Side-chain substitutions in a minibinder against a DUF1232 protein

The target was a DUF1232 domain-containing protein from Flexivirga, and the sequence used may represent just one domain of it.

Target sequence: MGDAIEGIGLARLLASASFRRSREVAAQLAGDAAGLRQLLADVERKVFAVGSLTSSPRGVHVDIAGAMVEAHLEELTEPGLTAERRAVLTSDPRPRVVIAALHYLVTERDVVPDWLPTGHLDDLLVLQWASDVARGDLPLV

Starting minibinder, 90 residues: MMTKEEIIRELRKFRREAYKSGYKMVRELPPDDIKKPMEILIRLAEKAAKLIEKAKKYLSEEELEKKKELIKIAWDELLREFREKFIEKQ

Predicted complex (target, then binder):
Amino acid sequence: MGDAIEGIGLARLLASASFRRSREVAAQLAGDAAGLRQLLADVERKVFAVGSLTSSPRGVHVDIAGAMVEAHLEELTEPGLTAERRAVLTSDPRPRVVIAALHYLVTERDVVPDWLPTGHLDDLLVLQWASDVARGDLPLV
Amino acid sequence: MMTKEEIIRELRKFRREAYKSGYKMVRELPPDDIKKPMEILIRLAEKAAKLIEKAKKYLSEEELEKKKELIKIAWDELLREFREKFIEKQ
Repeated sequence: MGDAIEGIGLARLLASASFRRSREVAAQLAGDAAGLRQLLADVERKVFAVGSLTSSPRGVHVDIAGAMVEAHLEELTEPGLTAERRAVLTSDPRPRVVIAALHYLVTERDVVPDWLPTGHLDDLLVLQWASDVARGDLPLV
Repeated sequence: MMTKEEIIRELRKFRREAYKSGYKMVRELPPDDIKKPMEILIRLAEKAAKLIEKAKKYLSEEELEKKKELIKIAWDELLREFREKFIEKQ
């Protein structure tokens, strides 16, 4: 029951204007080391401001996504990085979907109060999907 | 001197490290290079054990069980990625 409802809600979230905007921003951020550092800093501010984000099993996907972007950032800033390797890293769609999910988390307007049980469910569902896609557990589409 | 907040932060930092190590190991290492992934797994296992023992001094049994569940999730993901890349595909 909950899985079927989450699946319908996820499809709507992924098609939303807000998430499409986050995907556009992620394409710009994928090669932007300074922008990625700022994104990660914004994620940490969000985790601090909403203490329940990472204290539950569903919240693990914030840390998973953060770790993936950190790894991407480390590759992007590696000494001796060639232009060809940078182009491959920047065009990789899997890091882009994770960056988009984190951008969605930090830019989503909190219409629902944080103290309600469903307060960031949409953000966490998107992060779970993005993490699964990036690991190859789900198709990118 | 350590506080409850500090140990919770260390536990989360470990989970981030485990997820990052698994992700990088799969992306960066060839499937026939089993030595380096094994060294990473051993190091992380030792670190997890020490951190959990340390946390017992600061967390209630209920709080500790919740944090151990989160660490187990990270560890199981790391092991799954290791097996799929370096064991099962061989």

The site was a largely helical surface. On the target it ran from the region around E44, through T54 to P57, and along a helix bearing the acids D63, E70, E74 and E75 among nonpolar residues such as I64, A67, M68 and A71. Target R135 lay to one side. The binder met this surface with its first and third helices. None of these binders was made or assayed, so all structures and effects on binding are predictions.

The first variant carried R16->P in helix 1. Binder R16 had formed salt bridges with target E44, D63 and E70 and rested against D63 and G66. Predicted binding was weaker, and the complex could not be modelled with confidence. Proline has no charge and lacks the backbone NH that a helix needs, so it probably disturbed both the ion pairs and the helix presenting them.

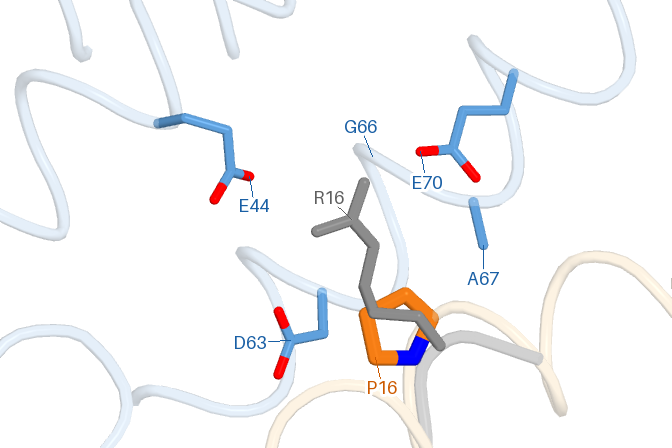
R16->P laid onto the earlier pose, with the old side chain in gray, the new one in orange and target E44, D63, G66, A67 and E70 in blue. In every panel, a dashed line is a polar contact in that particular model; the description keeps to bonds found in a majority of the models.

In helix 3, L70->W replaced a binder leucine that only grazed target T54 to P57 and V60. The calculation disfavored it and gave no reliable pose. The much larger indole ring may not have fitted beside this stretch of the target.

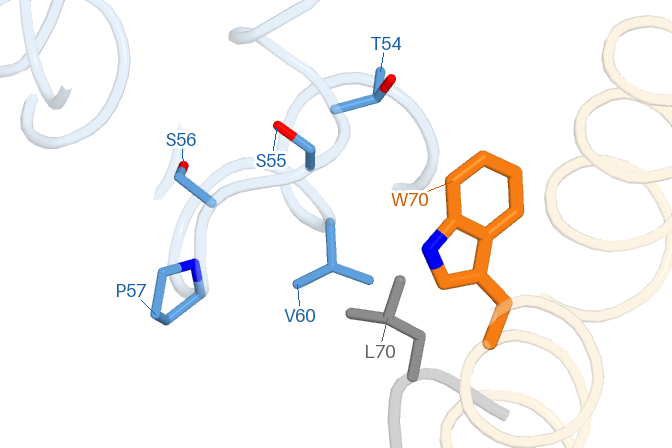
L70->W with target T54, S55, S56, P57 and V60.

E69->K reversed the charge of a binder residue that just brushed target P57. Predicted binding was about the same. The lysine made no lasting contact with the target, suggesting that charge mattered little at this peripheral position. The starting sequence remained the best design so far.

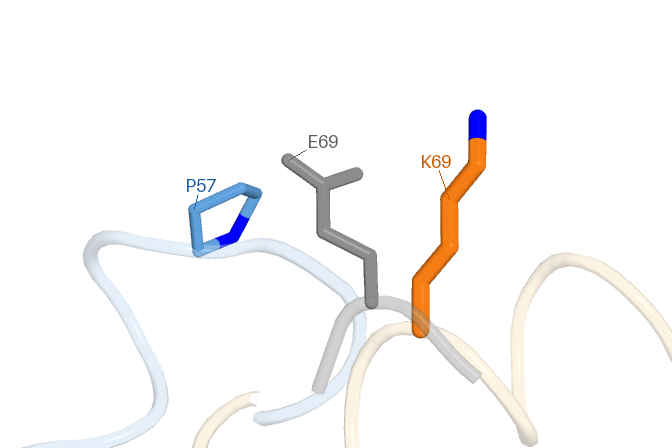
E69->K beside target P57.

Binder Y19, in helix 1, lay against target D63 and I64, and the next variant made the substitution Y19->M. This was expected to reduce affinity, and the binder's placement became uncertain. Methionine is nonpolar but flexible, and it may have been a poor substitute for a broad, rigid ring.

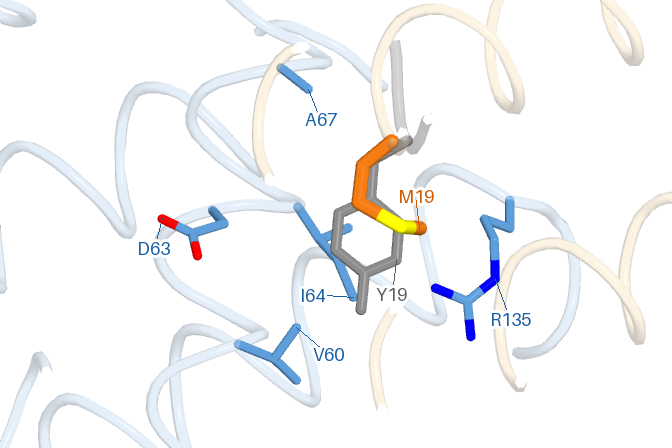
Y19->M with target V60, D63, I64, A67 and R135.

E77->Q turned a helix 3 acid into its amide. The binder's glutamate had packed against target R135 and formed a salt bridge with it. The variant was disfavored by the calculation, with no dependable binding geometry. Because glutamine keeps nearly the same shape, the missing negative charge was the likely cause.

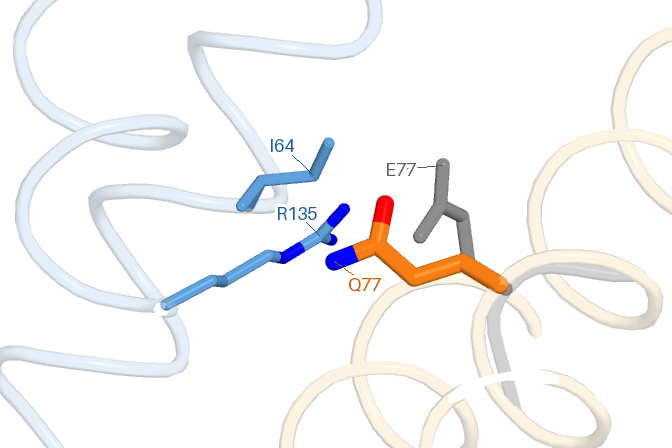
E77->Q laid onto the earlier pose, with target I64 and R135.

Y19->V put a small, branched side chain in place of the binder ring that covered target D63 and I64. Predicted binding weakened, and no convincing complex emerged. Valine has a short reach and is a relatively poor helix former. Taken with methionine, it suggested that nonpolar character alone was insufficient here.

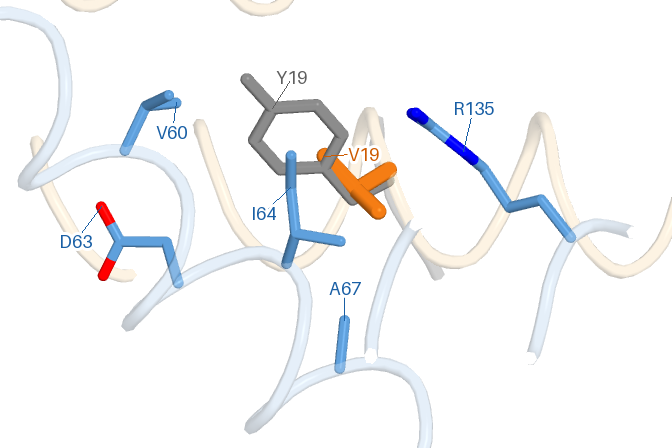
Y19->V with target V60, D63, I64, A67 and R135.

Binder R27 paired with target E75 while lying near the like-charged target R85. The substitution R27->K kept the positive charge. It was expected to reduce affinity, and the pose was no longer well defined. Arginine reaches farther and can offer a carboxylate two hydrogen bonds at once, so the geometry of the pair may have mattered as well as its charge.

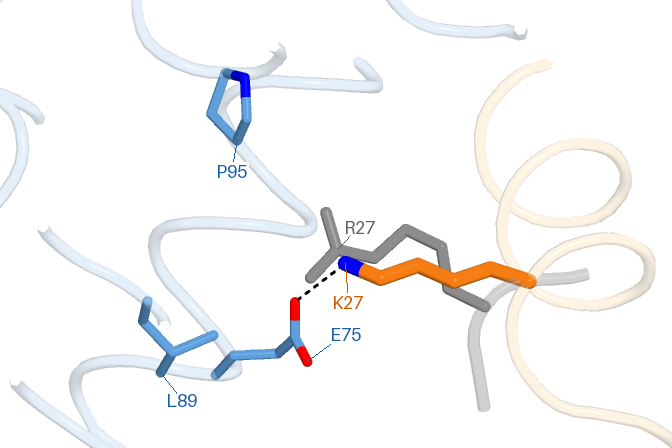
R27->K with target E75, L89 and P95.

E69->L placed a nonpolar side chain where the binder's glutamate skimmed target P57. The calculation neither favored nor disfavored it. Leucine also made only glancing contact with P57, while elsewhere binder K20 gained packing against target E70. Position 69 seemed too far toward the edge for either replacement to matter, and the substitution was not kept.

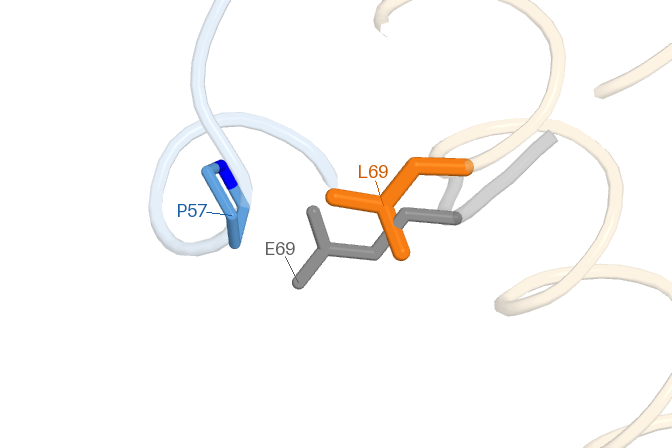
E69->L beside target P57.

With E77->K, the binder acid that paired with target R135 became a base. Weaker binding was predicted, and the model could not settle on a pose. Lysine would remove the salt bridge and bring two positive charges together. Since neutral glutamine had also been disfavored, the simplest reading was that this position needed its acid.

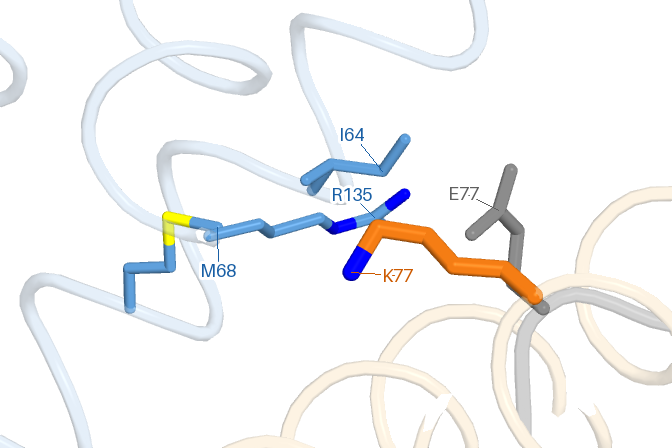
E77->K laid onto the earlier pose, with target I64, M68 and R135.

Binder K24 rested on target A71 and formed a salt bridge with E74. After K24->L, predicted affinity was essentially unchanged, and the substitution was not carried forward. Leucine kept the A71 contact, and binder K20 gained packing against target E70. The lost salt bridge was apparently dispensable, perhaps because K20 also paired with E74.

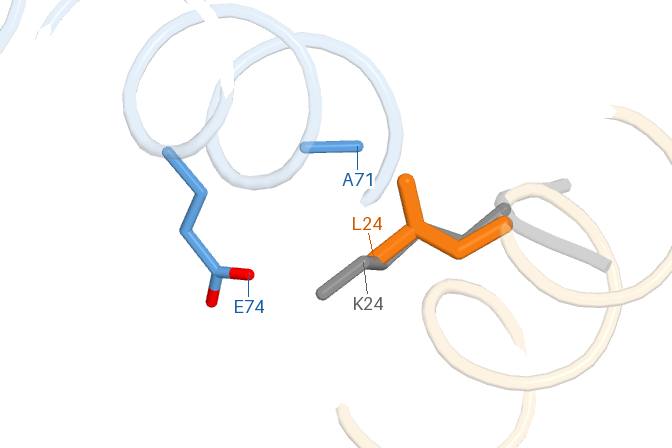
K24->L with target A71 and E74.

R15->D exchanged a binder arginine, salt-bridged to target D63, for a short acid. The calculation disfavored this variant and could not place it reliably. An aspartate near D63 would be expected to turn attraction into repulsion.

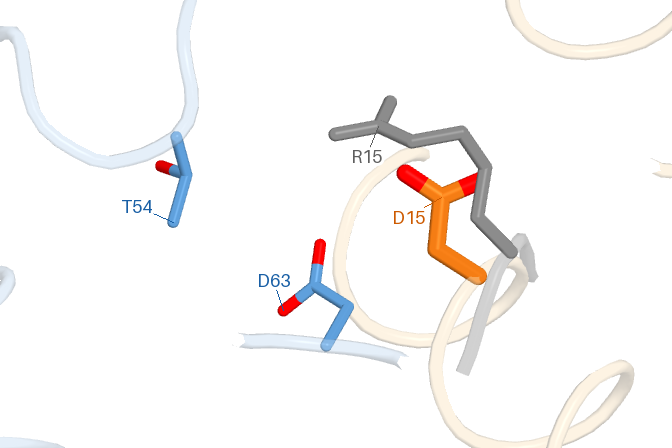
R15->D laid onto the earlier pose, with target T54 and D63.

Y19->R introduced a long, positive side chain where the binder's tyrosine packed on target D63 and I64. Predicted binding was weaker, with no trustworthy pose. Arginine could in principle pair with D63, but binder R12, R15 and R16 already did so. All three replacements at position 19 had removed the aromatic ring, which pointed to its flat packing surface as the useful feature.

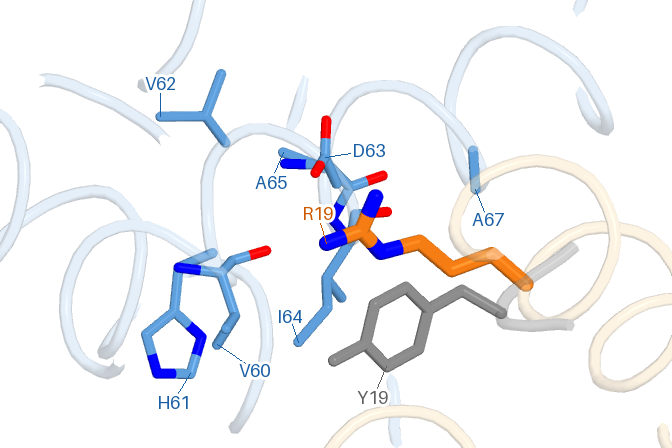
Y19->R laid onto the earlier pose, with target V60 to A65 and A67.

Binder K20 lay against target A67 and E74 and made a salt bridge with the latter. Its substitution K20->W was expected to reduce affinity, leaving the arrangement of the complex in doubt. Tryptophan gave up the positive charge, and its bulk may also have crowded the target helix.

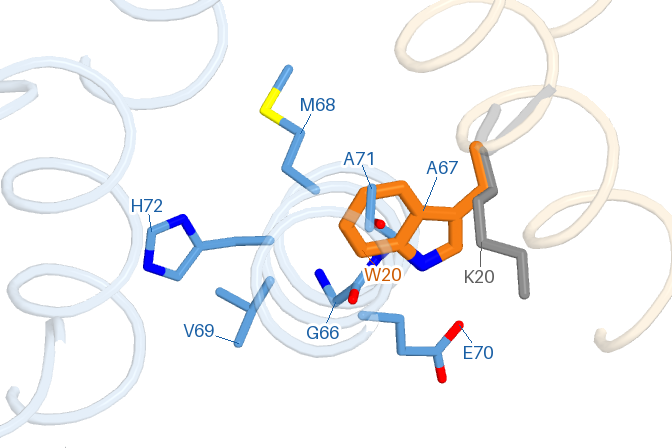
K20->W laid onto the earlier pose, with target G66 to H72.

K20->E set an acid at the same binder position, over target A67 and E74. Predicted binding was again weaker, and no clear pose was found. Glutamate would face the like charges of target E70 and E74. Both results were consistent with a need for a slender, positive side chain here.

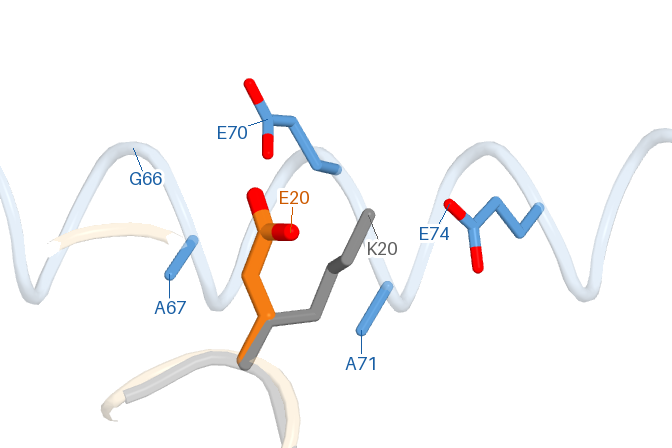
K20->E laid onto the earlier pose, with target G66, A67, E70, A71 and E74.

Y23->K replaced the binder ring that packed against target M68 and A71. This was disfavored by the calculation, which produced no confident model of the complex. Those two target residues are nonpolar, so a thin, charged lysine probably covered them less well than tyrosine had. The starting sequence was still the best design so far.

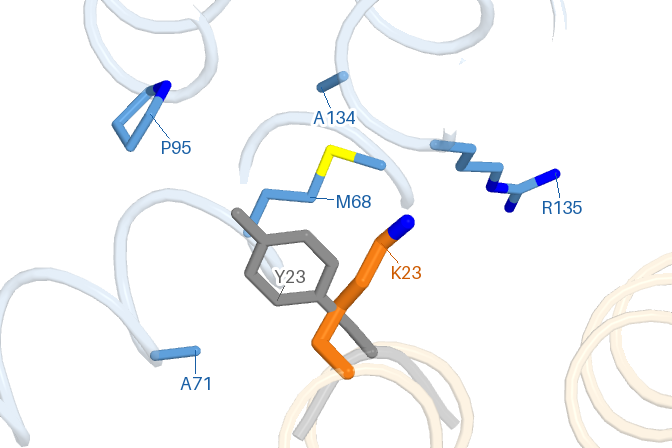
Y23->K laid onto the earlier pose, with target M68, A71, P95, A134 and R135.

Binder R12 formed salt bridges with target E44 and D63 and packed on V47 and D63. With R12->Y, predicted binding was far stronger, and this variant became the best design so far. The tyrosine packed against target E44, V47 and F48. Nearby, binder I8 and R9 came into contact with F48, and R9 formed a salt bridge with E44, while binder R16 lost its own bridge to that acid. The gain probably came from covering the nonpolar V47 and F48 patch, with other arginines still available to pair with the acids. A salt bridge in a model does not show that a charged residue is the best occupant of its position.

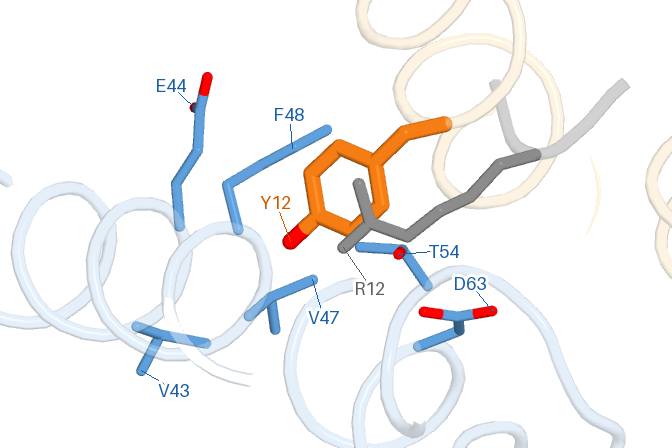
R12->Y with target V43, E44, V47, F48, T54 and D63.

On that new background, K13->Y changed a binder lysine that had only faint contact with target E44. The substitution was expected to enhance affinity, and the variant, now with tyrosines at 12 and 13, became the best design so far. Y13 packed against E44 and formed a hydrogen bond with it. A rigid ring tipped with a hydroxyl probably engaged this glutamate more steadily than the mobile lysine had.

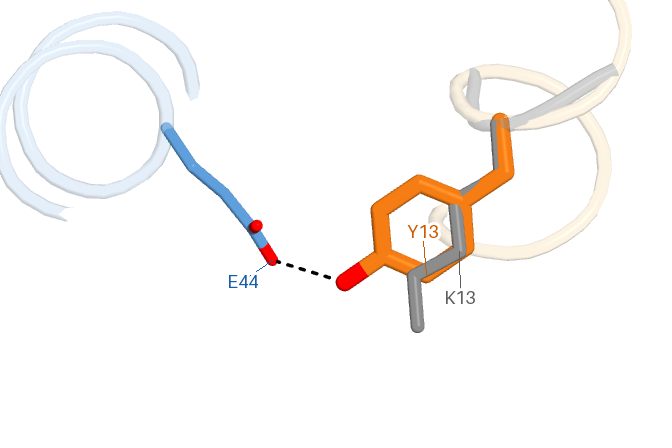
K13->Y beside target E44.

I73->R was then tried in helix 3, where the binder's isoleucine packed on target P57 and V60. Predicted binding stayed about level with the best design so far, and the substitution was not adopted. The arginine kept the V60 contact and hydrogen-bonded to the backbone of target T54 and S56. Binder R9, R16 and Y19 gained packing on target E44, A67 and V60, respectively. However, binder K67 lost its hydrogen bond to the T54 backbone, and binder L70 left target S55 and S56. The gains and losses appeared to cancel.

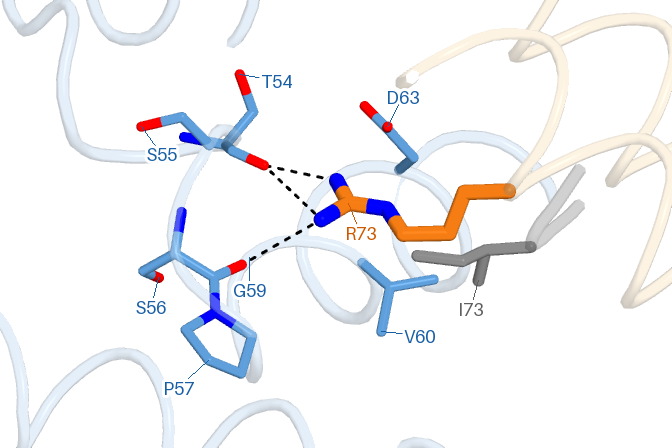
I73->R with target T54 to P57, G59, V60 and D63.

K66->Y, also made on the design with both new tyrosines, replaced a binder lysine that scarcely reached target S55. The calculation disfavored it. The tyrosine packed on target T54 and S55 and hydrogen-bonded to the T54 backbone, and binder R16 gained contact with target A67. Yet binder K67 lost its bond to T54, and binder L70 its packing on S55 and S56. The ring may have displaced more useful contacts, although similar losses accompanied I73->R, so the contacts alone did not fully explain the outcome.

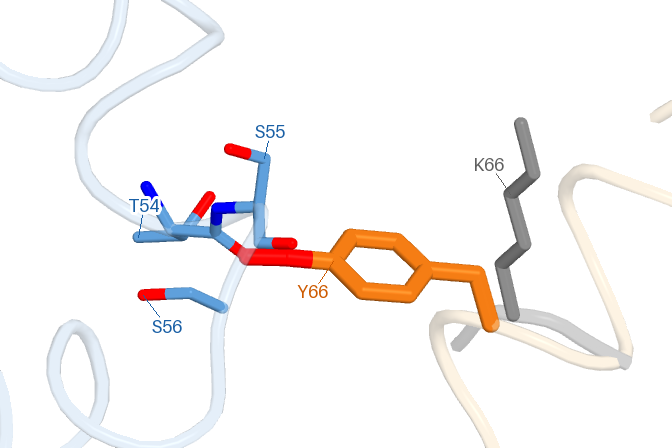
K66->Y with target T54, S55 and S56.

The best design overall carried R12->Y and K13->Y. Its interface was modelled with confidence, and its predicted binding was far stronger than that of the starting design.

Final sequence: MMTKEEIIRELYYFRREAYKSGYKMVRELPPDDIKKPMEILIRLAEKAAKLIEKAKKYLSEEELEKKKELIKIAWDELLREFREKFIEKQ

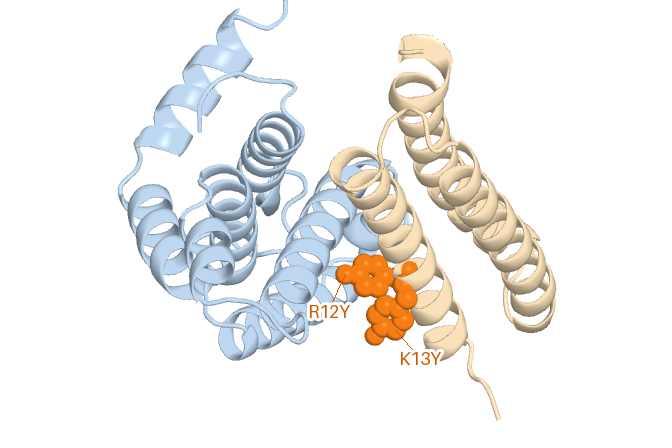
The final complex, with the target in pale blue, the binder in pale orange and the side chains that differ from the start as orange spheres.

The predictions favored a first helix that combined aromatic packing with well-placed positive charges. Tyrosine suited binder position 12 against target V47 and F48, position 13 against E44, position 19 against D63 and I64, and position 23 against M68 and A71. Around these rings, the preferred binder residues were R15 at target D63, R16 at D63 and E70, K20 at E70 and E74, and R27 at E75, where even lysine was disfavored. On helix 3, the calculation favored an acid at binder position 77 for target R135, and leucine over tryptophan at position 70 beside target S55 to P57. Binder positions 24, 69 and 73 tolerated the substitutions tried, without predicted gain.

The predictions argued against proline within helix 1, acids facing the target's acidic helix, and loss of the rings at binder positions 19 and 23. They also disfavored bulky aromatics at positions 20, 66 and 70. Added rings were favored at the end of the site formed by target E44, V47 and F48.